The target is the flagellar protein FliL from Gammaproteobacteria. The site considered here spans a helical surface, neighbouring strands and the loops beside them.

Target sequence: MKKSVLMLICLLLIGNPVWAEDPQGVDNLYVDLYPAFIVNYGGKGRLRFFKTDVTVHLNSEGSVDSVEDHLPFIRNNLVLLFSKQTEEALMTREGKEQLRQAALETVQAVLKSEVGNVTIDNLLFTSFIIQK

Starting sequence of the 92-residue minibinder: SEVEELKEEIQKLLADIKVLIAKLLKSGDPEYIEKFKELFVKIEELAERIKEEASDDDIEQLELLREILKQQRENLEDFVRFYERKRRRRRQ

In silico complex, binder last:
């Protein structure tokens, strides 16, 4: 009984990526970085790709414009980061969390350099598909 | 095999593309977009040679690679426009 309820809760959390533990409850603090990233990764041999949708969460200093006005810089830096990943890194929960943190830091660095402030406080992979 | 050698050459060109992206992001120099286009043409030529002997799965992978490179070309063009707007503001 409890395991079934836990699975249902986990499925709901996975299916609702915009829900956050934000104590302020402010709507529309999420900015999607469309279109999805489809990236070649890995090394020699077989061509490998993964696809991900990325969403960032604005902090109190941020605005949609702070992200969208710099999207070309943000997207290209994320492509470089994603293209450096190994298959081993992408196949584990720990590796995906390390990538999420690195992606967050990457976007924060771009925004600090270009806007003068770190304008986001979180980054989410709202989908993550590895294509073999 | 010849197919494996062609795939390895594509991987080397993709690595060169990653270097071009990094250089473009640091400099804003549109010459790097022209170099990207040259490498894209080379990759397409190699891909066509592989498709002559390729499985359906390999063909699907090569078509996905083409779409990725088209999107990346647009990403780089967007970045140069962004960089030029930024540079003009600093001079104003």
């Amino acid at each position: 009984m409890k395991k079934s309820v836990l699975m249902l809760i986990c499925l709901l959390l996975i299916g609702n990526p915009v829900w956050a533990e934000d104590p302020q409850g402010v709507d529309n603090l999420y900015v999607d970085l469309y279109p999805a990233f489809i990236v070649n990764y890995g090394g020699k041999g077989r061509l490998r790709f993964f696809k991900t949708d990325v969403t960032v969460h604005l902090n109190s200093e941020g605005s949609v414009d702070s992200v969208e006005d710099h999207l070309p810089f943000i997207r290209n830096n994320l492509v470089l980061l994603f293209s450096k990943q190994t298959e081993e890194a992408l196949m584990t929960r720990e590796g995906k969390e390390q990538l999420r943190q690195a992606a967050l830091e990457t976007v924060q660095a771009v925004l600090k350099s270009e806007v003068g402030n770190v304008t986001i406080d979180n980054l989410l992979f709202t989908s993550f598909i590895i294509q073999k | 095999s010849e197919v494996e050698e062609l795939k390895e050459e594509i991987q080397k060109l993709l690595a060169d593309i990653k270097v071009l992206i990094a250089k473009l992001l640091k400099s804003g120099d549109p010459e790097y977009i022209e170099k990207f286009k040259e490498l894209f043409v080379k990759i397409e030529e190699l891909a066509e040679r592989i498709k002559e002997e390729a499985s359906d799965d390999d063909i699907e992978q090569l078509e996905l690679l083409r779409e990725i490179l088209k999107q990346q070309r647009e990403n780089l063009e967007d970045f140069v426009r962004f960089y030029e707007r930024k540079r003009r503001r600093r001079r104003q």

The target's helical surface presents Pro72, Phe73 and Leu80 alongside polar Arg75, Asn76 and Asn77. Its strands expose hydrophobic Ile38 and Phe49, next to a loop that includes Gly43 to Leu47. The binder meets this site with helices 1 and 3.

All structures and effects come from a predictive model, with nothing measured in a laboratory. Each round makes an edit to the parent sequence, the best design so far, and is judged against it.

## Round 1: position 75

The edit p.Asn75Tyr, in helix 3, is expected to reduce affinity greatly. Asn75 makes a backbone hydrogen bond with target Asn76. Tyrosine keeps it and adds packing and a hydrogen bond with target Arg75, but binder Ile21 loses target Leu80 and binder Leu25 loses target Phe73. The large ring may gain its contacts at the expense of helix 1.

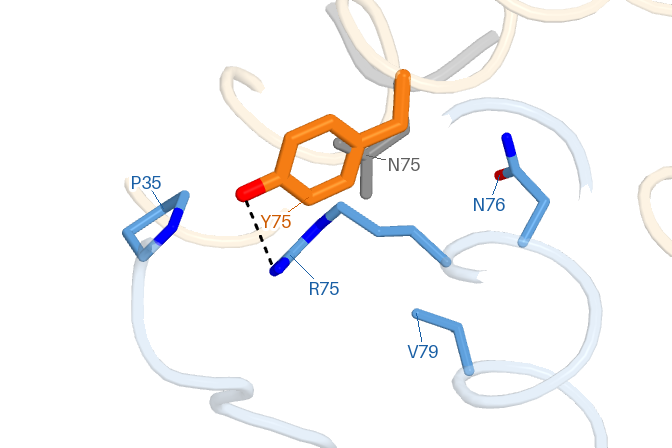
The edit p.Asn75Tyr, with the old side chain gray, the new one orange, and target Pro35, Arg75, Asn76 and Val79 blue. Each close-up shows one of several predicted models, with close polar atoms joined by dashes; the text follows the consensus of the predictions, so the two can differ.

## Round 2: position 7

Predicted affinity increases with p.Lys7Ile, in helix 1. Lysine only grazes target Gly45, and isoleucine grazes Gly45 and Leu47. Nearby, binder Glu8 gains a hydrogen bond to the target Gly45 backbone, and binder Gln11 settles against target Lys44. Removing a positive charge may suit this loop, which carries Lys44 and Arg46. Ile7 enters the parent sequence.

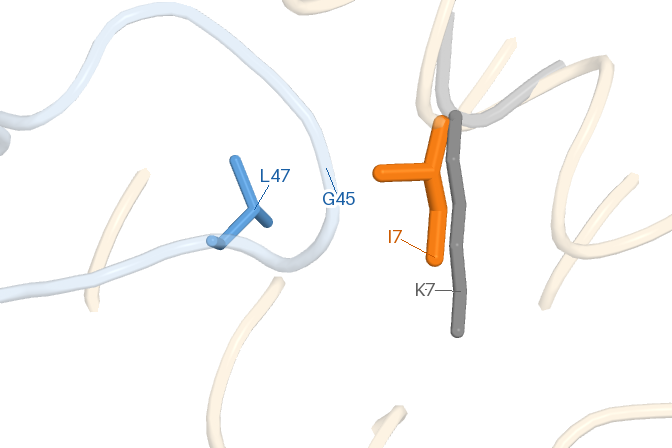
The edit p.Lys7Ile beside target Gly45 and Leu47.

## Round 3: position 64

With p.Leu64Ser, in helix 3, predicted affinity is lower. Both side chains contact target Phe49, while binder Gln11 trades contact with target Lys44 for Leu47. A small, polar serine is probably a poorer partner for the aromatic ring, and Leu64 stays.

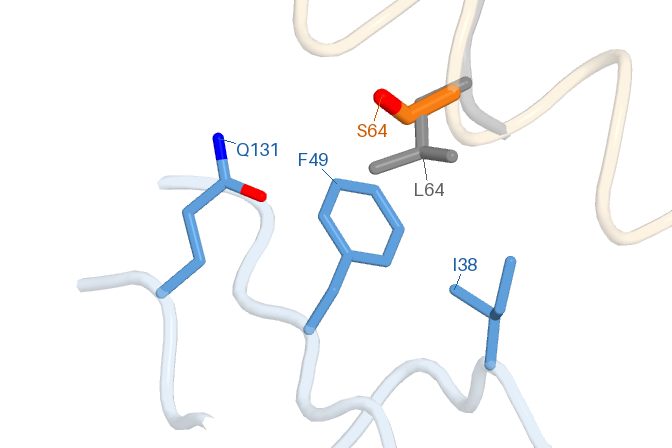
The edit p.Leu64Ser with target Ile38, Phe49 and Gln131.

## Round 4: position 25

The helix 1 edit p.Leu25Ile makes the design less likely to bind, by the model. Leucine rests against target Phe73, Asn76 and Asn77. Isoleucine keeps the asparagines but exchanges Phe73 for Leu80. These side chains are isomers, so shape is the likely cause: branching nearer the backbone appears to draw the residue away from the ring.

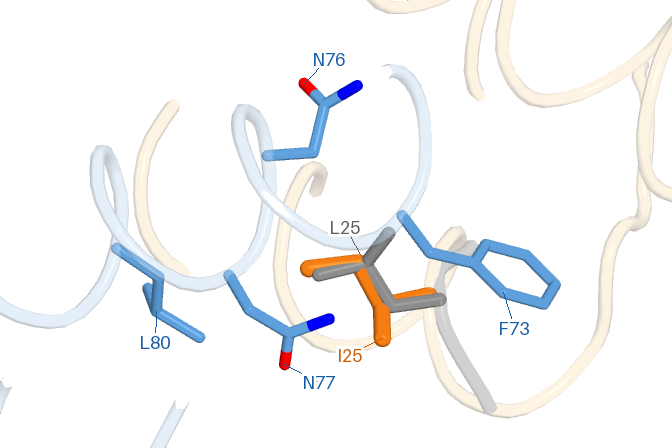
The edit p.Leu25Ile among target Phe73, Asn76, Asn77 and Leu80.

## Round 5: position 14

Predicted affinity decreases sharply with p.Leu14Tyr, in helix 1. Leucine lightly contacts target Asn40 and Leu47, whereas tyrosine presses against Asn40. Binder Ile7 gains packing along the target loop, but binder Gln11 loses its contacts with Gly43 and Lys44 and its hydrogen bond to the Gly45 backbone. The added bulk seems to change how that loop sits against the helix.

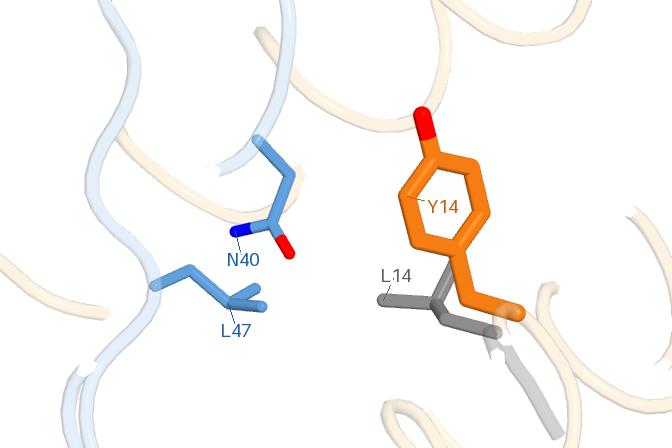
The edit p.Leu14Tyr near target Asn40 and Leu47.

## Round 6: position 7

The edit p.Ile7Tyr leaves predicted affinity about the same. Where isoleucine skims the loop, tyrosine lies against target Arg46 and Leu47. Binder Asp58 gains a salt bridge to Arg46 and binder Leu62 reaches Leu47, while binder Gln11 loses its hydrogen bond to the Arg46 backbone. Gains and losses may cancel, and Ile7 is retained.

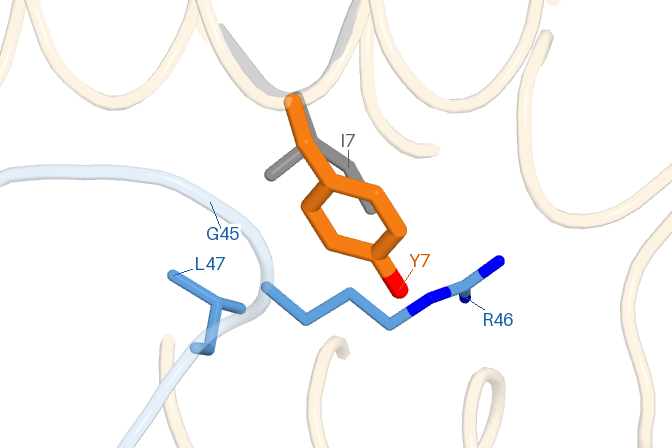
The edit p.Ile7Tyr beside target Gly45, Arg46 and Leu47.

## Round 7: position 8

Predicted affinity is essentially unchanged by p.Glu8Asp, in helix 1. Glutamate hydrogen bonds to the backbone of target Gly45, which the shorter aspartate only just reaches. That bond therefore seems to contribute little, and is unlikely to explain the gain in round 2.

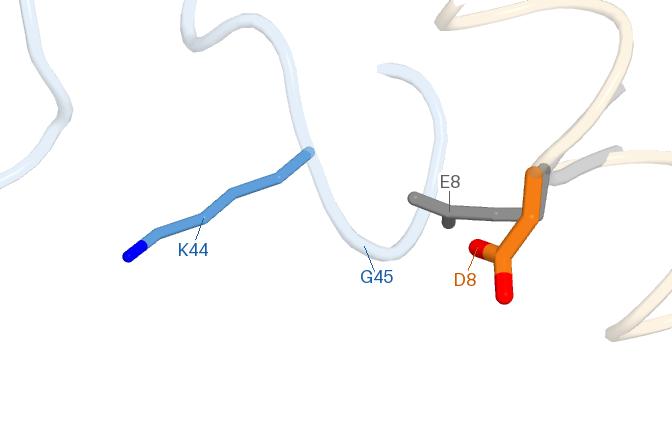
The edit p.Glu8Asp near target Lys44 and Gly45.

## Round 8: position 76

With p.Leu76Tyr, in helix 3, the design is far less likely to bind, by the model. Either residue makes only marginal contact with target Asn76, so local contacts do not explain the result. Elsewhere, binder Leu65 loses target Leu47 and Phe49, and binder Glu8 loses its hydrogen bond, although helix 1 gains contacts with target Asn40 and Leu47. Tyrosine may disturb the packing between the binder's own helices.

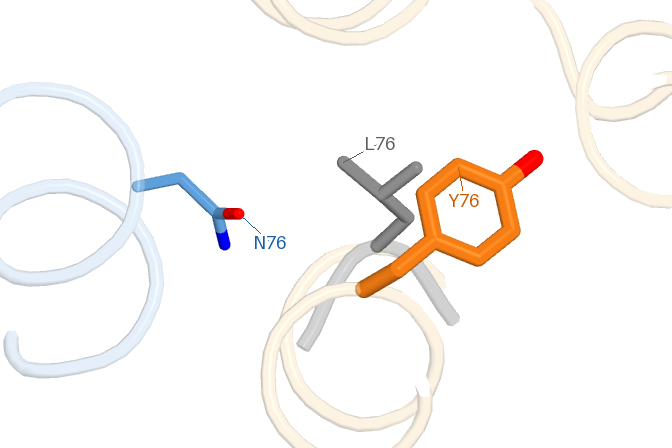
The binder edit p.Leu76Tyr near target Asn76.

## Round 9: position 68

The helix 3 edit p.Ile68Val is expected to enhance affinity. Valine keeps isoleucine's contacts with target Ile38 and Phe49 and adds Val39. Binder Gln71 gains hydrogen bonds to the backbone of target Ala36 and Ile38, and binder Leu64 reaches target Gln131. Binder Glu8 loses its bond to target Gly45, and binder Leu65 loses target Leu47. On balance, helix 3 appears to fit better along the strand, and Val68 joins Ile7 in the parent sequence.

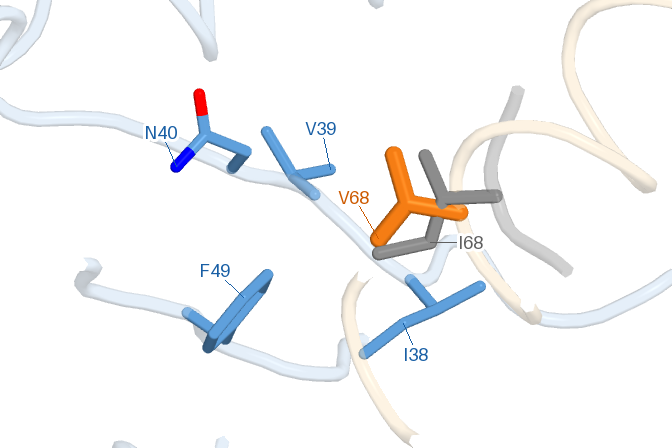
The edit p.Ile68Val with target Ile38, Val39, Asn40 and Phe49.

## Round 10: position 82

Predicted affinity holds steady with p.Phe82Val, in helix 3. Phenylalanine covers target His70, Pro72 and Phe73, and valine gives up His70. Binder Lys86 now hydrogen bonds to that histidine, and binder Tyr83 gains contact with Phe73 as binder Leu25 loses it. Neighbours apparently compensate for the smaller side chain. Phe82 stays.

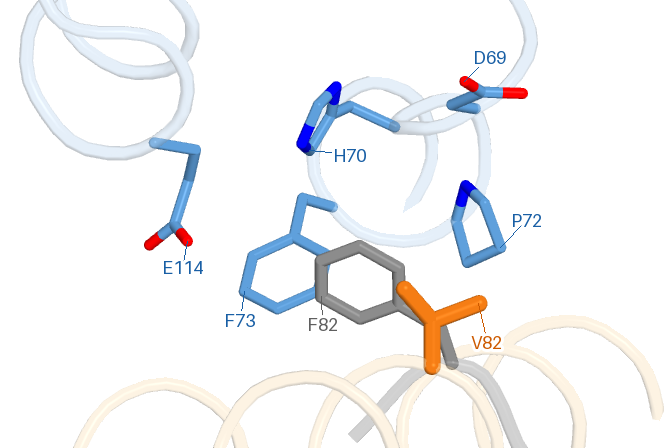
The edit p.Phe82Val near target His70, Pro72 and Phe73.

## Round 11: position 61

After p.Gln61Ser, in helix 3, the design is about as likely to bind, by the model. Glutamine hydrogen bonds to the backbone of target Leu47 and lies against Phe49, while serine scarcely reaches either. These contacts seem dispensable, but with no gain the edit is not kept.

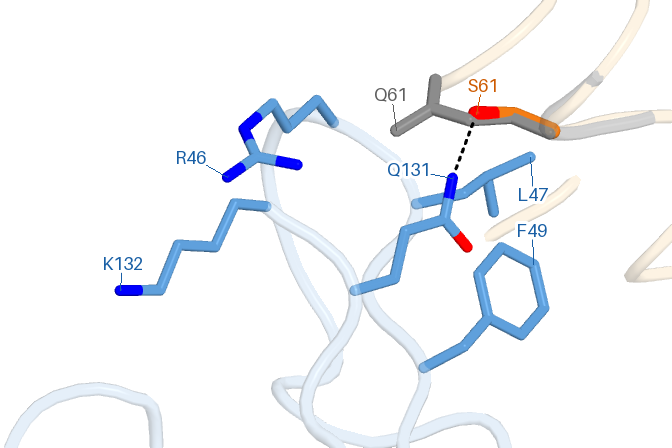
The edit p.Gln61Ser near target Leu47, Phe49 and Lys132.

## Round 12: position 64

The edit p.Leu64Ala has little effect on predicted affinity. Alanine keeps contact with target Phe49 and loses Gln131. Set beside round 3, this suggests that serine's polarity matters more than its small size. The comparison is imperfect, however, because the parent sequence now carries Val68. Leu64 is retained.

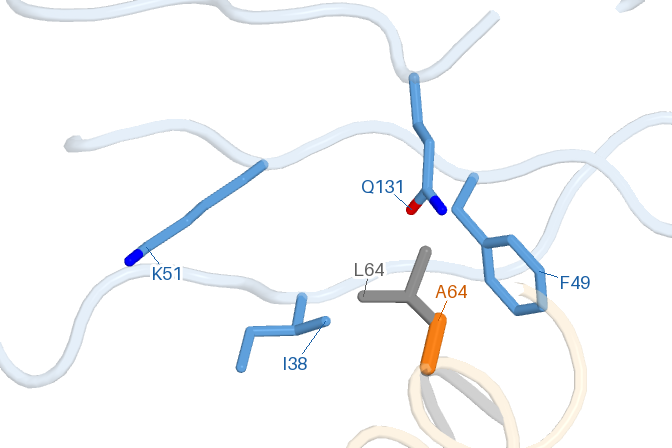
The edit p.Leu64Ala with target Ile38, Phe49, Lys51 and Gln131.

## Round 13: position 82

Predicted affinity is similar with p.Phe82Leu. Like phenylalanine, leucine contacts target His70, Pro72 and Phe73. Binder Tyr83, Lys86 and Leu25 respond much as in round 10, and binder Phe79 shifts from target Pro72 to Asn76. Together with valine, this result suggests that position 82 needs no aromatic ring. The parent sequence is unchanged.

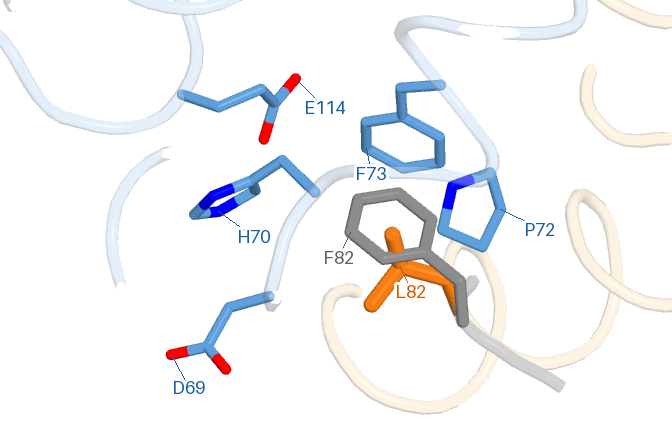
The edit p.Phe82Leu near target His70, Pro72 and Phe73.

## Round 14: position 75

The edit p.Asn75Thr is expected to reduce affinity. In the current parent sequence, Asn75 hydrogen bonds to target Arg75 as well as making its backbone bond with target Asn76. Threonine keeps only the backbone bond, and binder Val68 loses target Val39. The short, branched side chain probably cannot reproduce the reach and geometry of the amide.

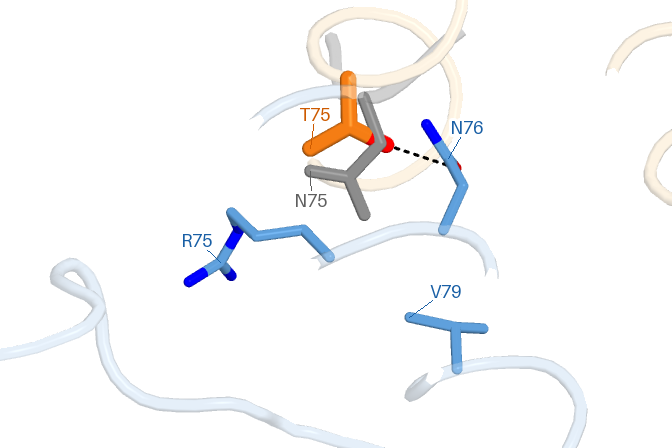
The edit p.Asn75Thr beside target Arg75, Asn76 and Val79.

## Round 15: position 67

No appreciable change in predicted affinity follows p.Glu67Gln, in helix 3. Both residues only brush target Ile38 and Lys51. Any attraction between glutamate and that lysine is presumably weak, since removing the charge costs so little. Glu67 stays.

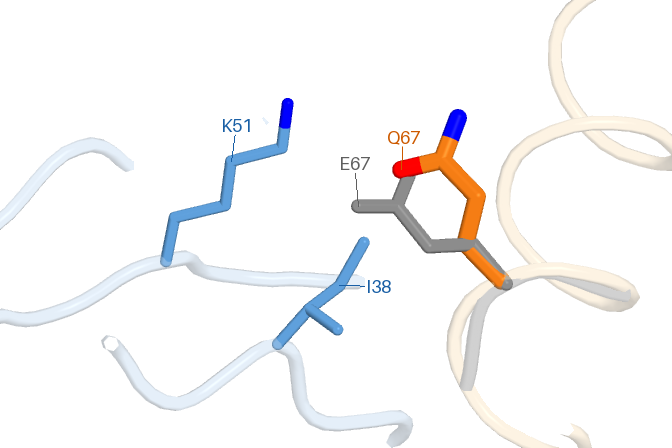
The edit p.Glu67Gln near target Ile38 and Lys51.

## Round 16: position 68

With p.Val68Met, predicted affinity stays about level. Methionine keeps valine's contacts with target Ile38, Val39 and Phe49 and adds Asn40, while binder Gln11 gains target Leu47. Small size alone therefore seems not to explain valine's advantage over isoleucine. Valine and the flexible methionine both reach Val39, which points to fit against the strand. Val68 is retained.

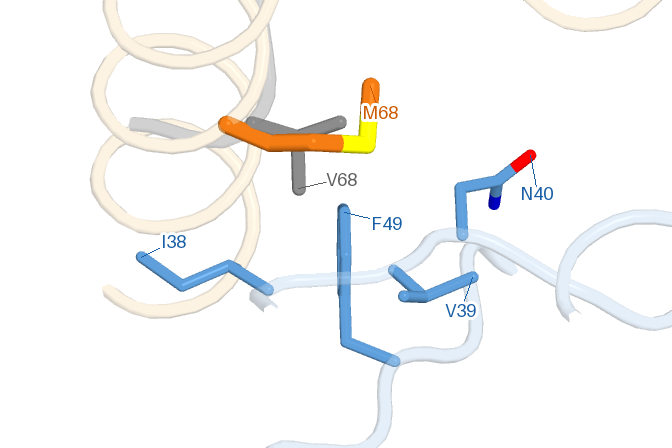
The edit p.Val68Met with target Ile38, Val39, Asn40 and Phe49.

## What the predictions favor

The best design carries p.Lys7Ile and p.Ile68Val. Its predicted affinity is higher than that of the starting design, and its interface is modelled with confidence.

Final sequence: SEVEELIEEIQKLLADIKVLIAKLLKSGDPEYIEKFKELFVKIEELAERIKEEASDDDIEQLELLREVLKQQRENLEDFVRFYERKRRRRRQ

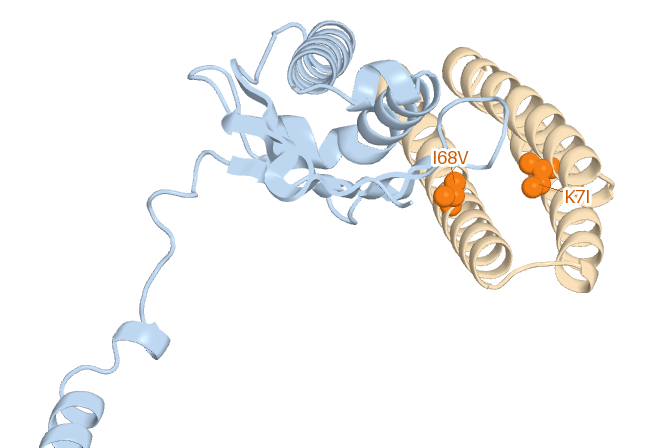
The final complex, with the target pale blue, the binder pale orange, and the side chains from p.Lys7Ile and p.Ile68Val as orange spheres.

On the target's strands, the predictions favor nonpolar binder residues around Ile38 and Phe49: valine or methionine over isoleucine at position 68, and leucine or alanine at 64, where serine is best avoided. Binder Leu65 adds packing, and Gln71 hydrogen bonds to the target backbone. Beside the basic target loop, which binder Gln11 contacts, they favor uncharged isoleucine or tyrosine at position 7 over lysine.

On the target's helical surface, the predictions favor leucine over isoleucine at binder position 25, and asparagine over threonine or tyrosine at 75. Binder Phe79 and Phe82 cover target Pro72 and Phe73, although smaller hydrophobic residues serve about equally at 82. Binder positions 8, 61 and 67 tolerate the polar replacements tried. Above all, the predictions favor keeping tyrosine out of positions 14, 75 and 76, where its new contacts come with the loss of existing ones and a large fall in predicted affinity.